# Side-chain swaps in a minibinder against a DUF1330 protein

The target is a DUF1330 domain-containing protein from Pseudomonadota.

Target sequence: MVAFSPDALSAFLDADDTSAIVMLNLIRFEPDAGRERYHRYLRMAEPILARFGAGIVFSGDGLPVLTSGQAQAWDAVTLVQYPNRAAFKHMIADAEYQRAFEVGRSAITDIVLQPFNGISL

Starting binder, 71 residues: QSAAESIKKIMRVAAKHFGFFGMLIVYAMLSVAIEEGDPEGAEAAKKLLEKIKNMTEEELEEYIEEYLKSQ

Structure prediction before any mutation:
Amino acid sequence: MVAFSPDALSAFLDADDTSAIVMLNLIRFEPDAGRERYHRYLRMAEPILARFGAGIVFSGDGLPVLTSGQAQAWDAVTLVQYPNRAAFKHMIADAEYQRAFEVGRSAITDIVLQPFNGISL
Amino acid sequence: QSAAESIKKIMRVAAKHFGFFGMLIVYAMLSVAIEEGDPEGAEAAKKLLEKIKNMTEEELEEYIEEYLKSQ
């Protein structure tokens, strides 16, 4: 069961930073057809993301994890680029996205949601 | 659509998603309402956000359930 930190959420959404971000989604699937429903959700979400100037820059199914320890393996990763935090916020508030996410949440037993700033190398 | 009806809609959507994105949805939708709502809607959203800002997700879930029962 995922719980949000109120302080982290508020700081992220209220920041005056207009930089592009990449949102990391790490996913564990529901056992019964979760992979198929998650992939369907991604296909539904892709055109919605585009309305906000966002897009999936990578999505993949997990191979066996190479490291040991607690909670090391994930079933999927999806990286979504948003032009800014406002685009993410407006997408979450969008009714079409919320309907698509009803499919997505049915596919997911666990998720990490973490934003990243890009770096120049 | 009245300010009260707009807030109730936000609370209903959030309630559907508790366990995963409920708090995210409440914060995002209230923030958008503050930016884009008419003056009454924006003020109602701002007051609600201030009221919930220190709640844990569990406390917020309970608050939303009570809110919807009282409506």

The site combines hydrophobic target residues, including Phe4, Leu9, Phe88, Ile92, Phe101 and Ile111, with polar ones such as Lys89, His90, Glu102 and Arg105. The binder meets it mainly through its second helix and the preceding loop.

All structures and binding outcomes here come from prediction rather than experiment. Each step applies a few swaps to the working design, the best binder so far.

## Step 1: K16R and A28Q

Together, K16R and A28Q rank far worse than the starting design. Originally, binder Lys16 forms a salt bridge with target Glu102, and binder Ala28 rests against target Ile92. The variant cannot be placed reliably, so there are no new contacts to explain the drop.

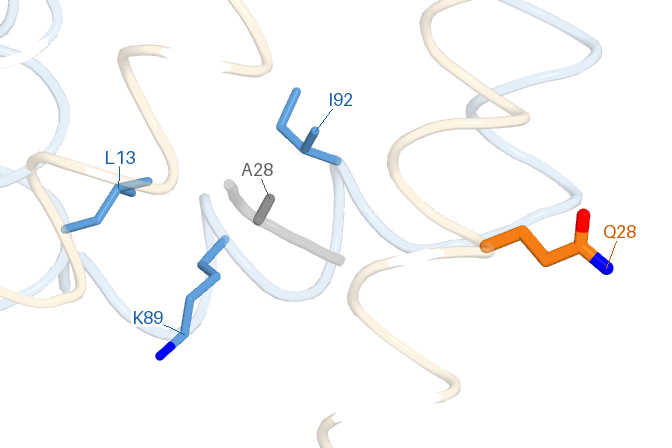
A28Q near target Leu13, Lys89 and Ile92, with the variant overlaid on the earlier pose (old side chain gray, new orange, target blue). Here and below, any dashes link polar atoms that lie close in one sampled model; the text follows the consensus of the predictions, so the two can differ.

## Step 2: F21M and A28G

F21M with A28G is expected to reduce affinity. Binder Phe21 touches target Phe4, Phe101 and Ile111, while methionine keeps only Phe101. Binder Gly28 merely grazes target Ile92. Both swaps thin the hydrophobic packing, so either could be responsible.

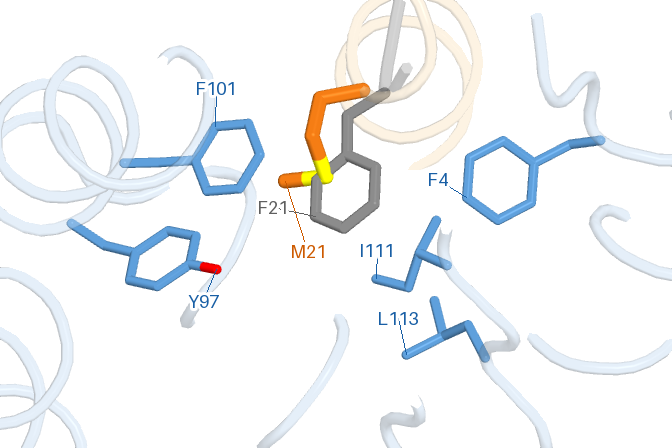
F21M among target Phe4, Tyr97, Phe101, Ile111 and Leu113.

## Step 3: K16F, G19L and S31W

With K16F, G19L and S31W, the modelled interface deteriorates sharply. Binder Phe16 lies against target Glu102 but has no charge to pair with it, and binder Leu19 finds no stable partner. Binder Trp31 trades serine's hydrogen bond to target Lys89 for contact with Leu13 and Asp14.

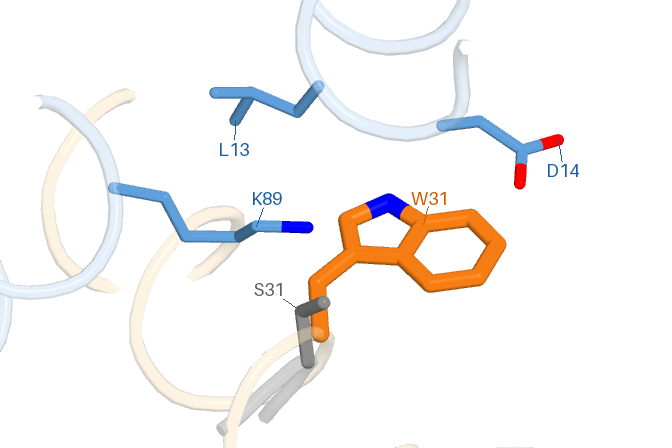
S31W beside target Leu13, Asp14 and Lys89.

## Step 4: G19L, F20H and E57D

G19L, F20H and E57D score below the working design. Binder position 20 leaves target Arg105 and Ile108 for Met1, plausibly loosening the loop's hold, while binder Leu19 only brushes Arg105. Binder Asp57 touches target Ala3 but lacks glutamate's hydrogen bond to the Phe4 backbone.

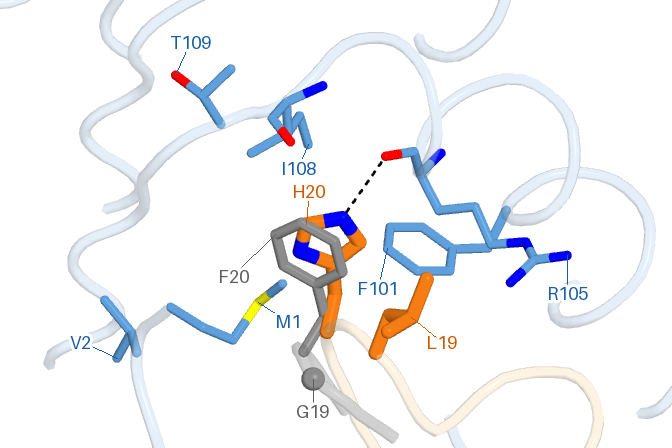
F20H and G19L near target Met1, Val2, Arg105 and Ile108.

## Step 5: V13T and A28I

The pair V13T and A28I is predicted to be deleterious. Both add contacts: binder Thr13 with target Gln98, and binder Ile28 with target Lys89. Elsewhere, however, binder Phe20, Phe21 and Met23 lose target Ile108, Phe4 and Pro6, respectively. Extra bulk at position 28 may shift how the binder sits.

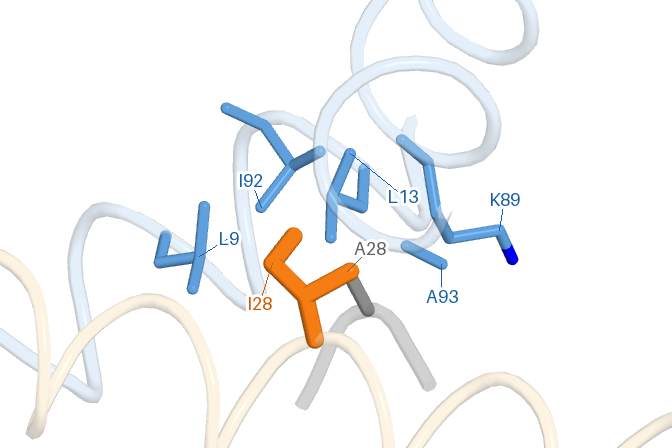
A28I near target Leu13, Lys89, Ile92 and Ala93.

## Step 6: H17W and I25Y

H17W plus I25Y ranks far worse. Binder Trp17 spreads across target Gln98, Phe101, Glu102 and Arg105, and binder Tyr25 reaches Gln98, where the old residues made only glancing contact. Meanwhile, binder Phe21 and Leu24 both lose target Phe4, suggesting that the additions displace more valuable packing.

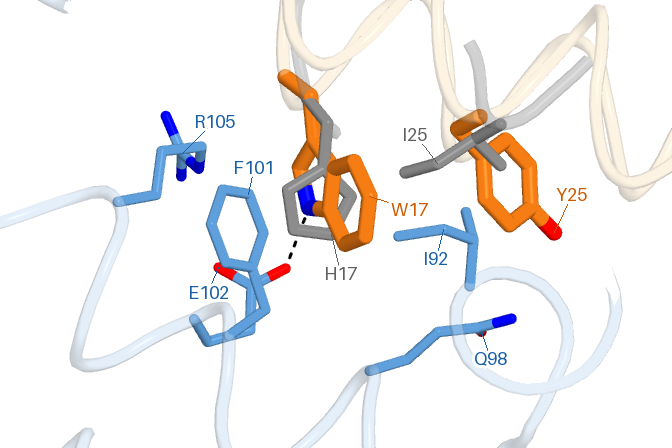
H17W and I25Y with target Ile92, Gln98, Phe101, Glu102 and Arg105.

## Step 7: M23I, A28M and V32M

Combining M23I, A28M and V32M is expected to reduce affinity greatly. All three alter the binder's second helix, where the original residues meet target side chains including Phe4, Ile92 and His90. No dependable binding arrangement emerges, leaving the cause open.

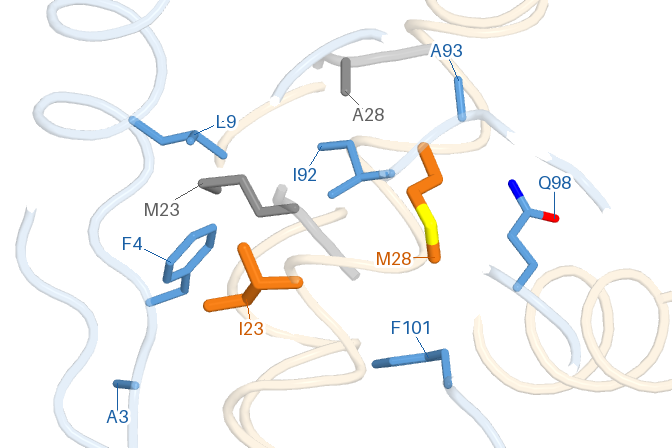
M23I and A28M with target Phe4, Leu9, Ile92 and Phe101.

## Step 8: F20M, S31L and E43R

With F20M, S31L and E43R, the modelled interface improves, and all three enter the working design. Flexible binder Met20 retains target Arg105 and Ile108 and adds Phe101. Binder Leu31 gives up a hydrogen bond to target Lys89 but still lies against it, while reaching Leu13 and Asp14.

Binder position 43 has no lasting target contact before or after. Broader packing from the other two swaps is the likelier explanation, though none is tested alone.

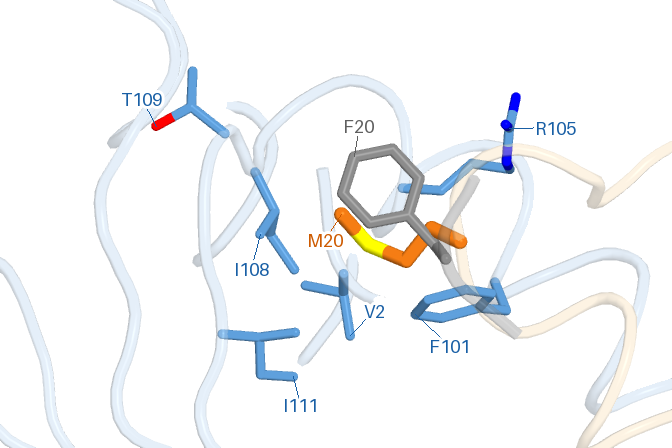
F20M among target Val2, Phe101, Arg105, Ile108 and Ile111.

## Step 9: V32F and E35D

V32F and E35D score far below the new working design. Beforehand, binder Val32 nestles against target Lys89, His90 and Ala93, while binder Glu35 makes a salt bridge to Lys89 and a hydrogen bond to His90. A ring might crowd this patch and a shorter acid might fall short, but the variant's placement is too uncertain to tell.

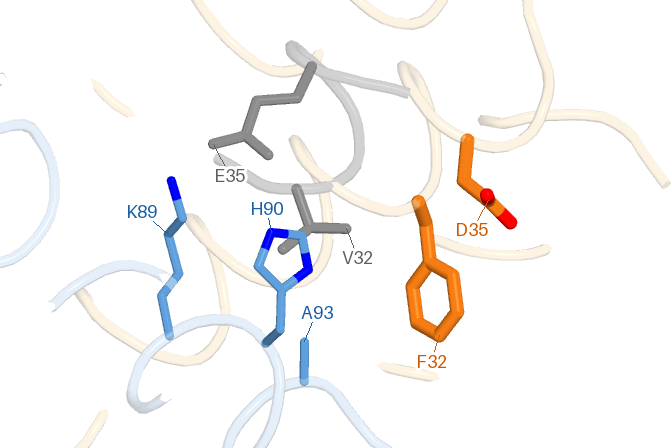
V32F and E35D overlaid on the earlier pose, beside target Lys89, His90 and Ala93.

## Step 10: H17N, Y27I and L31G

The set H17N, Y27I and L31G ranks worse. Lacking a side chain, binder Gly31 gives up target Leu13 and Asp14. Binder Asn17 hydrogen-bonds to target Arg105 but loses Gln98 and Phe101. Binder Ile27 keeps tyrosine's partners and adds target Pro6, making it a less obvious suspect.

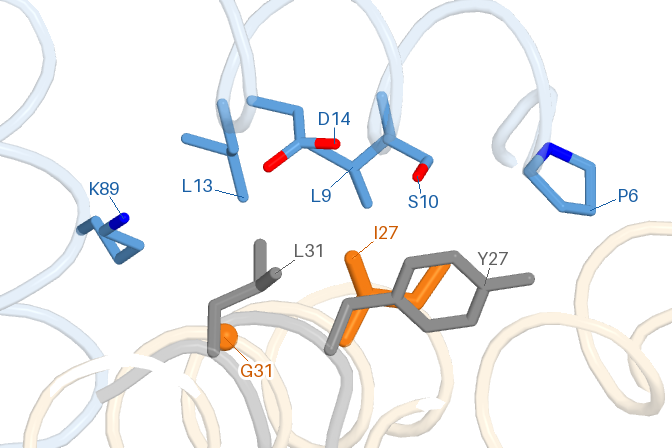
Y27I and L31G near target Pro6, Leu9, Ser10, Leu13 and Lys89.

## Step 11: K16Y and F21S

K16Y with F21S is predicted to be strongly deleterious. Binder Tyr16 touches target Glu102 without the salt bridge. Small, polar Ser21 in the binder keeps target Phe101 but loses Phe4, Ile111 and Leu113, probably leaving that hydrophobic pocket underfilled.

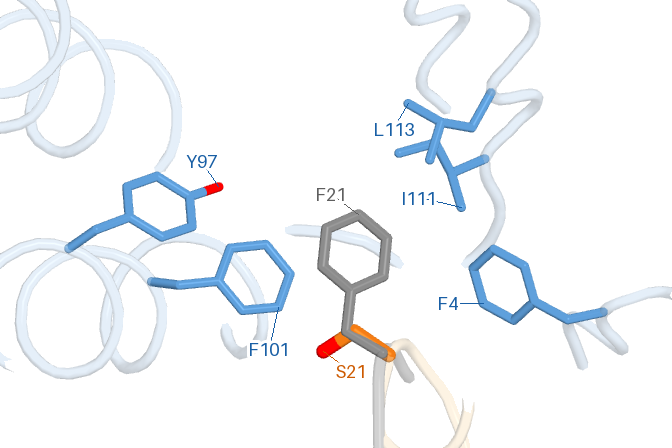
F21S among target Phe4, Tyr97, Phe101, Ile111 and Leu113.

## Step 12: H17L and E57D

Under H17L and E57D, the modelled interface deteriorates. Binder Leu17 touches target Gln98 and Glu102 but cannot reproduce histidine's hydrogen bond to the Gln98 backbone, and binder Met20 loses target Phe101 and Arg105. Binder Asp57 again exchanges the bond to target Phe4 for contact with Ala3.

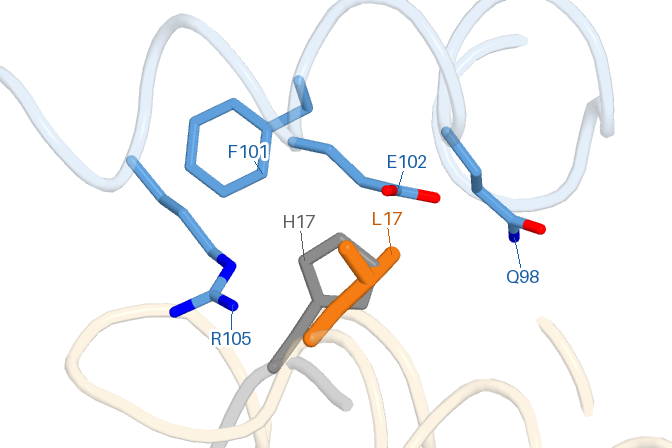
H17L beside target Gln98, Phe101, Glu102 and Arg105.

## Step 13: M20E, V32A and E35D

M20E, V32A and E35D rank far worse. The swaps put a charge where binder Met20 meets target Phe101 and Ile108, and shorten two side chains facing target Lys89 and His90. Either could hurt, but there is no trustworthy model of the complex to check.

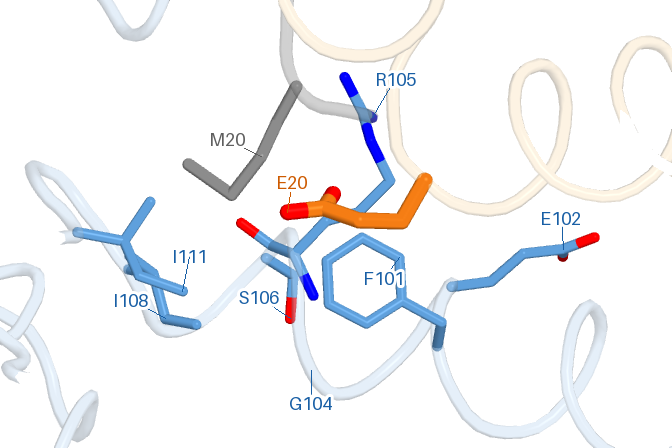
M20E overlaid on the earlier pose, near target Phe101, Glu102, Arg105 and Ile108.

## Step 14: H17I, L24M and E57D

A large drop in affinity is expected from H17I, L24M and E57D. Binder Ile17 and Asp57 lack their predecessors' hydrogen bonds to the target backbone, and binder Met24 loses target Phe88. Binder Met20 also slips off target Phe101, Arg105 and Ile108, so the damage appears widespread.

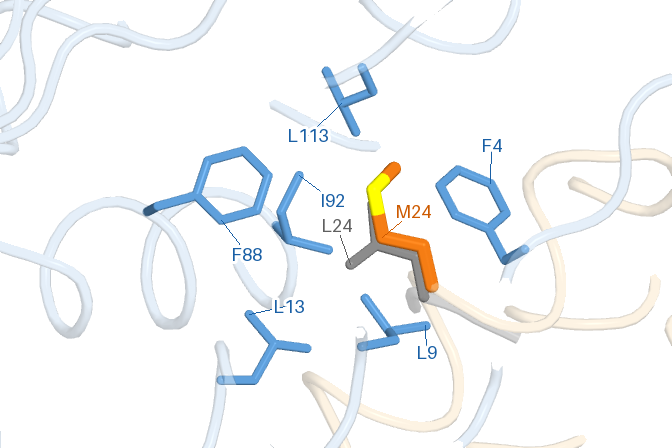
L24M among target Phe4, Leu9, Phe88 and Ile92.

## Step 15: L24V, L31N and K53R

L24V, L31N and K53R score far below the working design. Binder Asn31 keeps target Lys89 but loses Leu13 and Asp14. Binder Val24 retains leucine's partners, perhaps less snugly, and binder position 53 still only skims the target. These contacts only partly explain so large a drop.

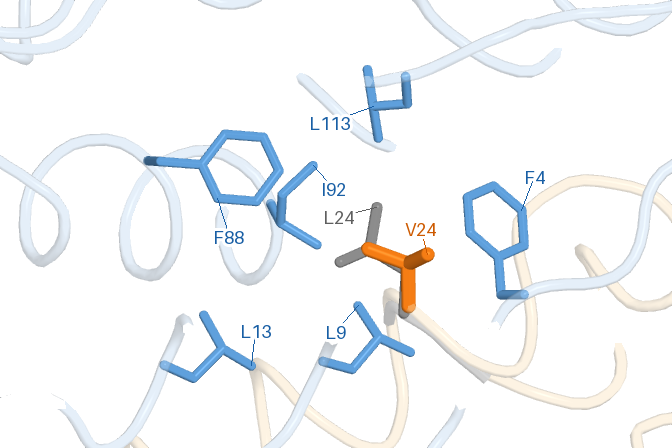
L24V among target Phe4, Leu9, Phe88 and Ile92.

## Step 16: K16R and E57D

K16R with E57D is expected to enhance affinity, and both swaps are kept. This time binder Asp57 touches target Ala3 while preserving the hydrogen bond to the Phe4 backbone, and binder Met23 gains contact with Phe4. These gains may outweigh the salt bridge to target Glu102 that binder Arg16 gives up. Both swaps appear earlier in losing combinations, which shows how little a group's outcome can say about one member.

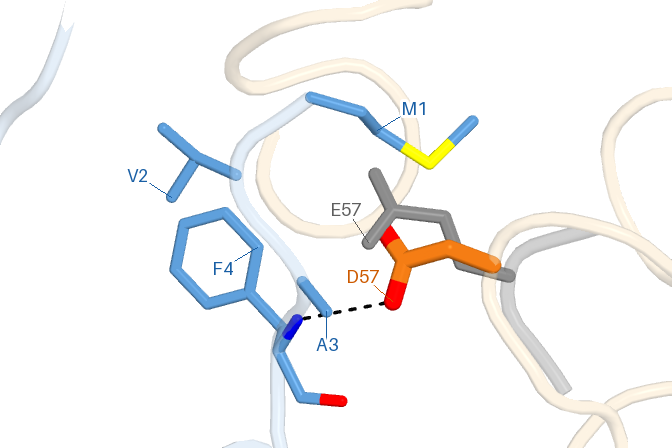
E57D beside target Met1, Val2, Ala3 and Phe4.

## The resulting design: K16R, F20M, S31L, E43R and E57D

The best design overall comes from step 16. It ranks far better than the start, and its interface is predicted with confidence.

Final sequence: QSAAESIKKIMRVAARHFGMFGMLIVYAMLLVAIEEGDPEGARAAKKLLEKIKNMTDEELEEYIEEYLKSQ

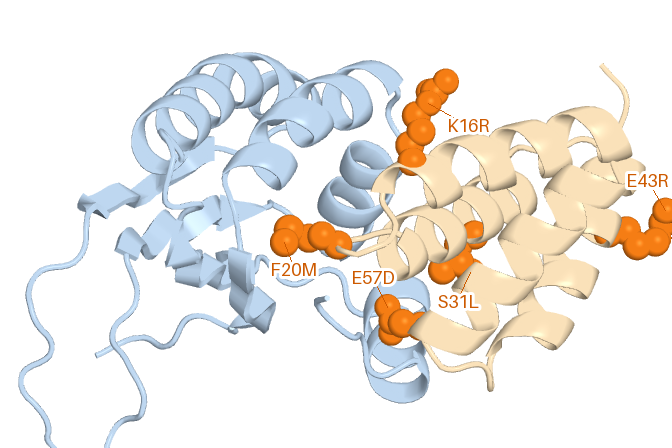
The final complex, with the target pale blue, the binder pale orange and side chains changed from the start as orange spheres.

## What this target wants from a binder

The predictions favor a closely fitted hydrophobic center. Binder Phe21 supplies an aromatic ring to target Phe4, Phe101, Ile111 and Leu113, while binder Met23 and Leu24 together cover target Phe4, Leu9, Phe88 and Ile92. On either side, they favor medium-sized nonpolar side chains: binder Met20 against target Phe101 and Ile108, and binder Leu31 spanning target Leu13 and Lys89.

Around that center, the preferred design uses well-placed polar groups. Binder His17 and Asp57 hydrogen-bond to the target backbone at Gln98 and Phe4, and binder Glu35 pairs with target Lys89 and His90. The salt bridge to target Glu102 appears dispensable, although both variants with an aromatic residue at binder position 16 rank far worse.

The predictions disfavor combinations that shrink binder Phe21, Leu31 or Glu35, put a polar residue at position 20, or replace His17, Gly19, Leu24, Ala28 or Val32. Because swaps always come in groups, each preference is an inference. Above all, the models favor adding contacts while keeping the central hydrophobic packing intact.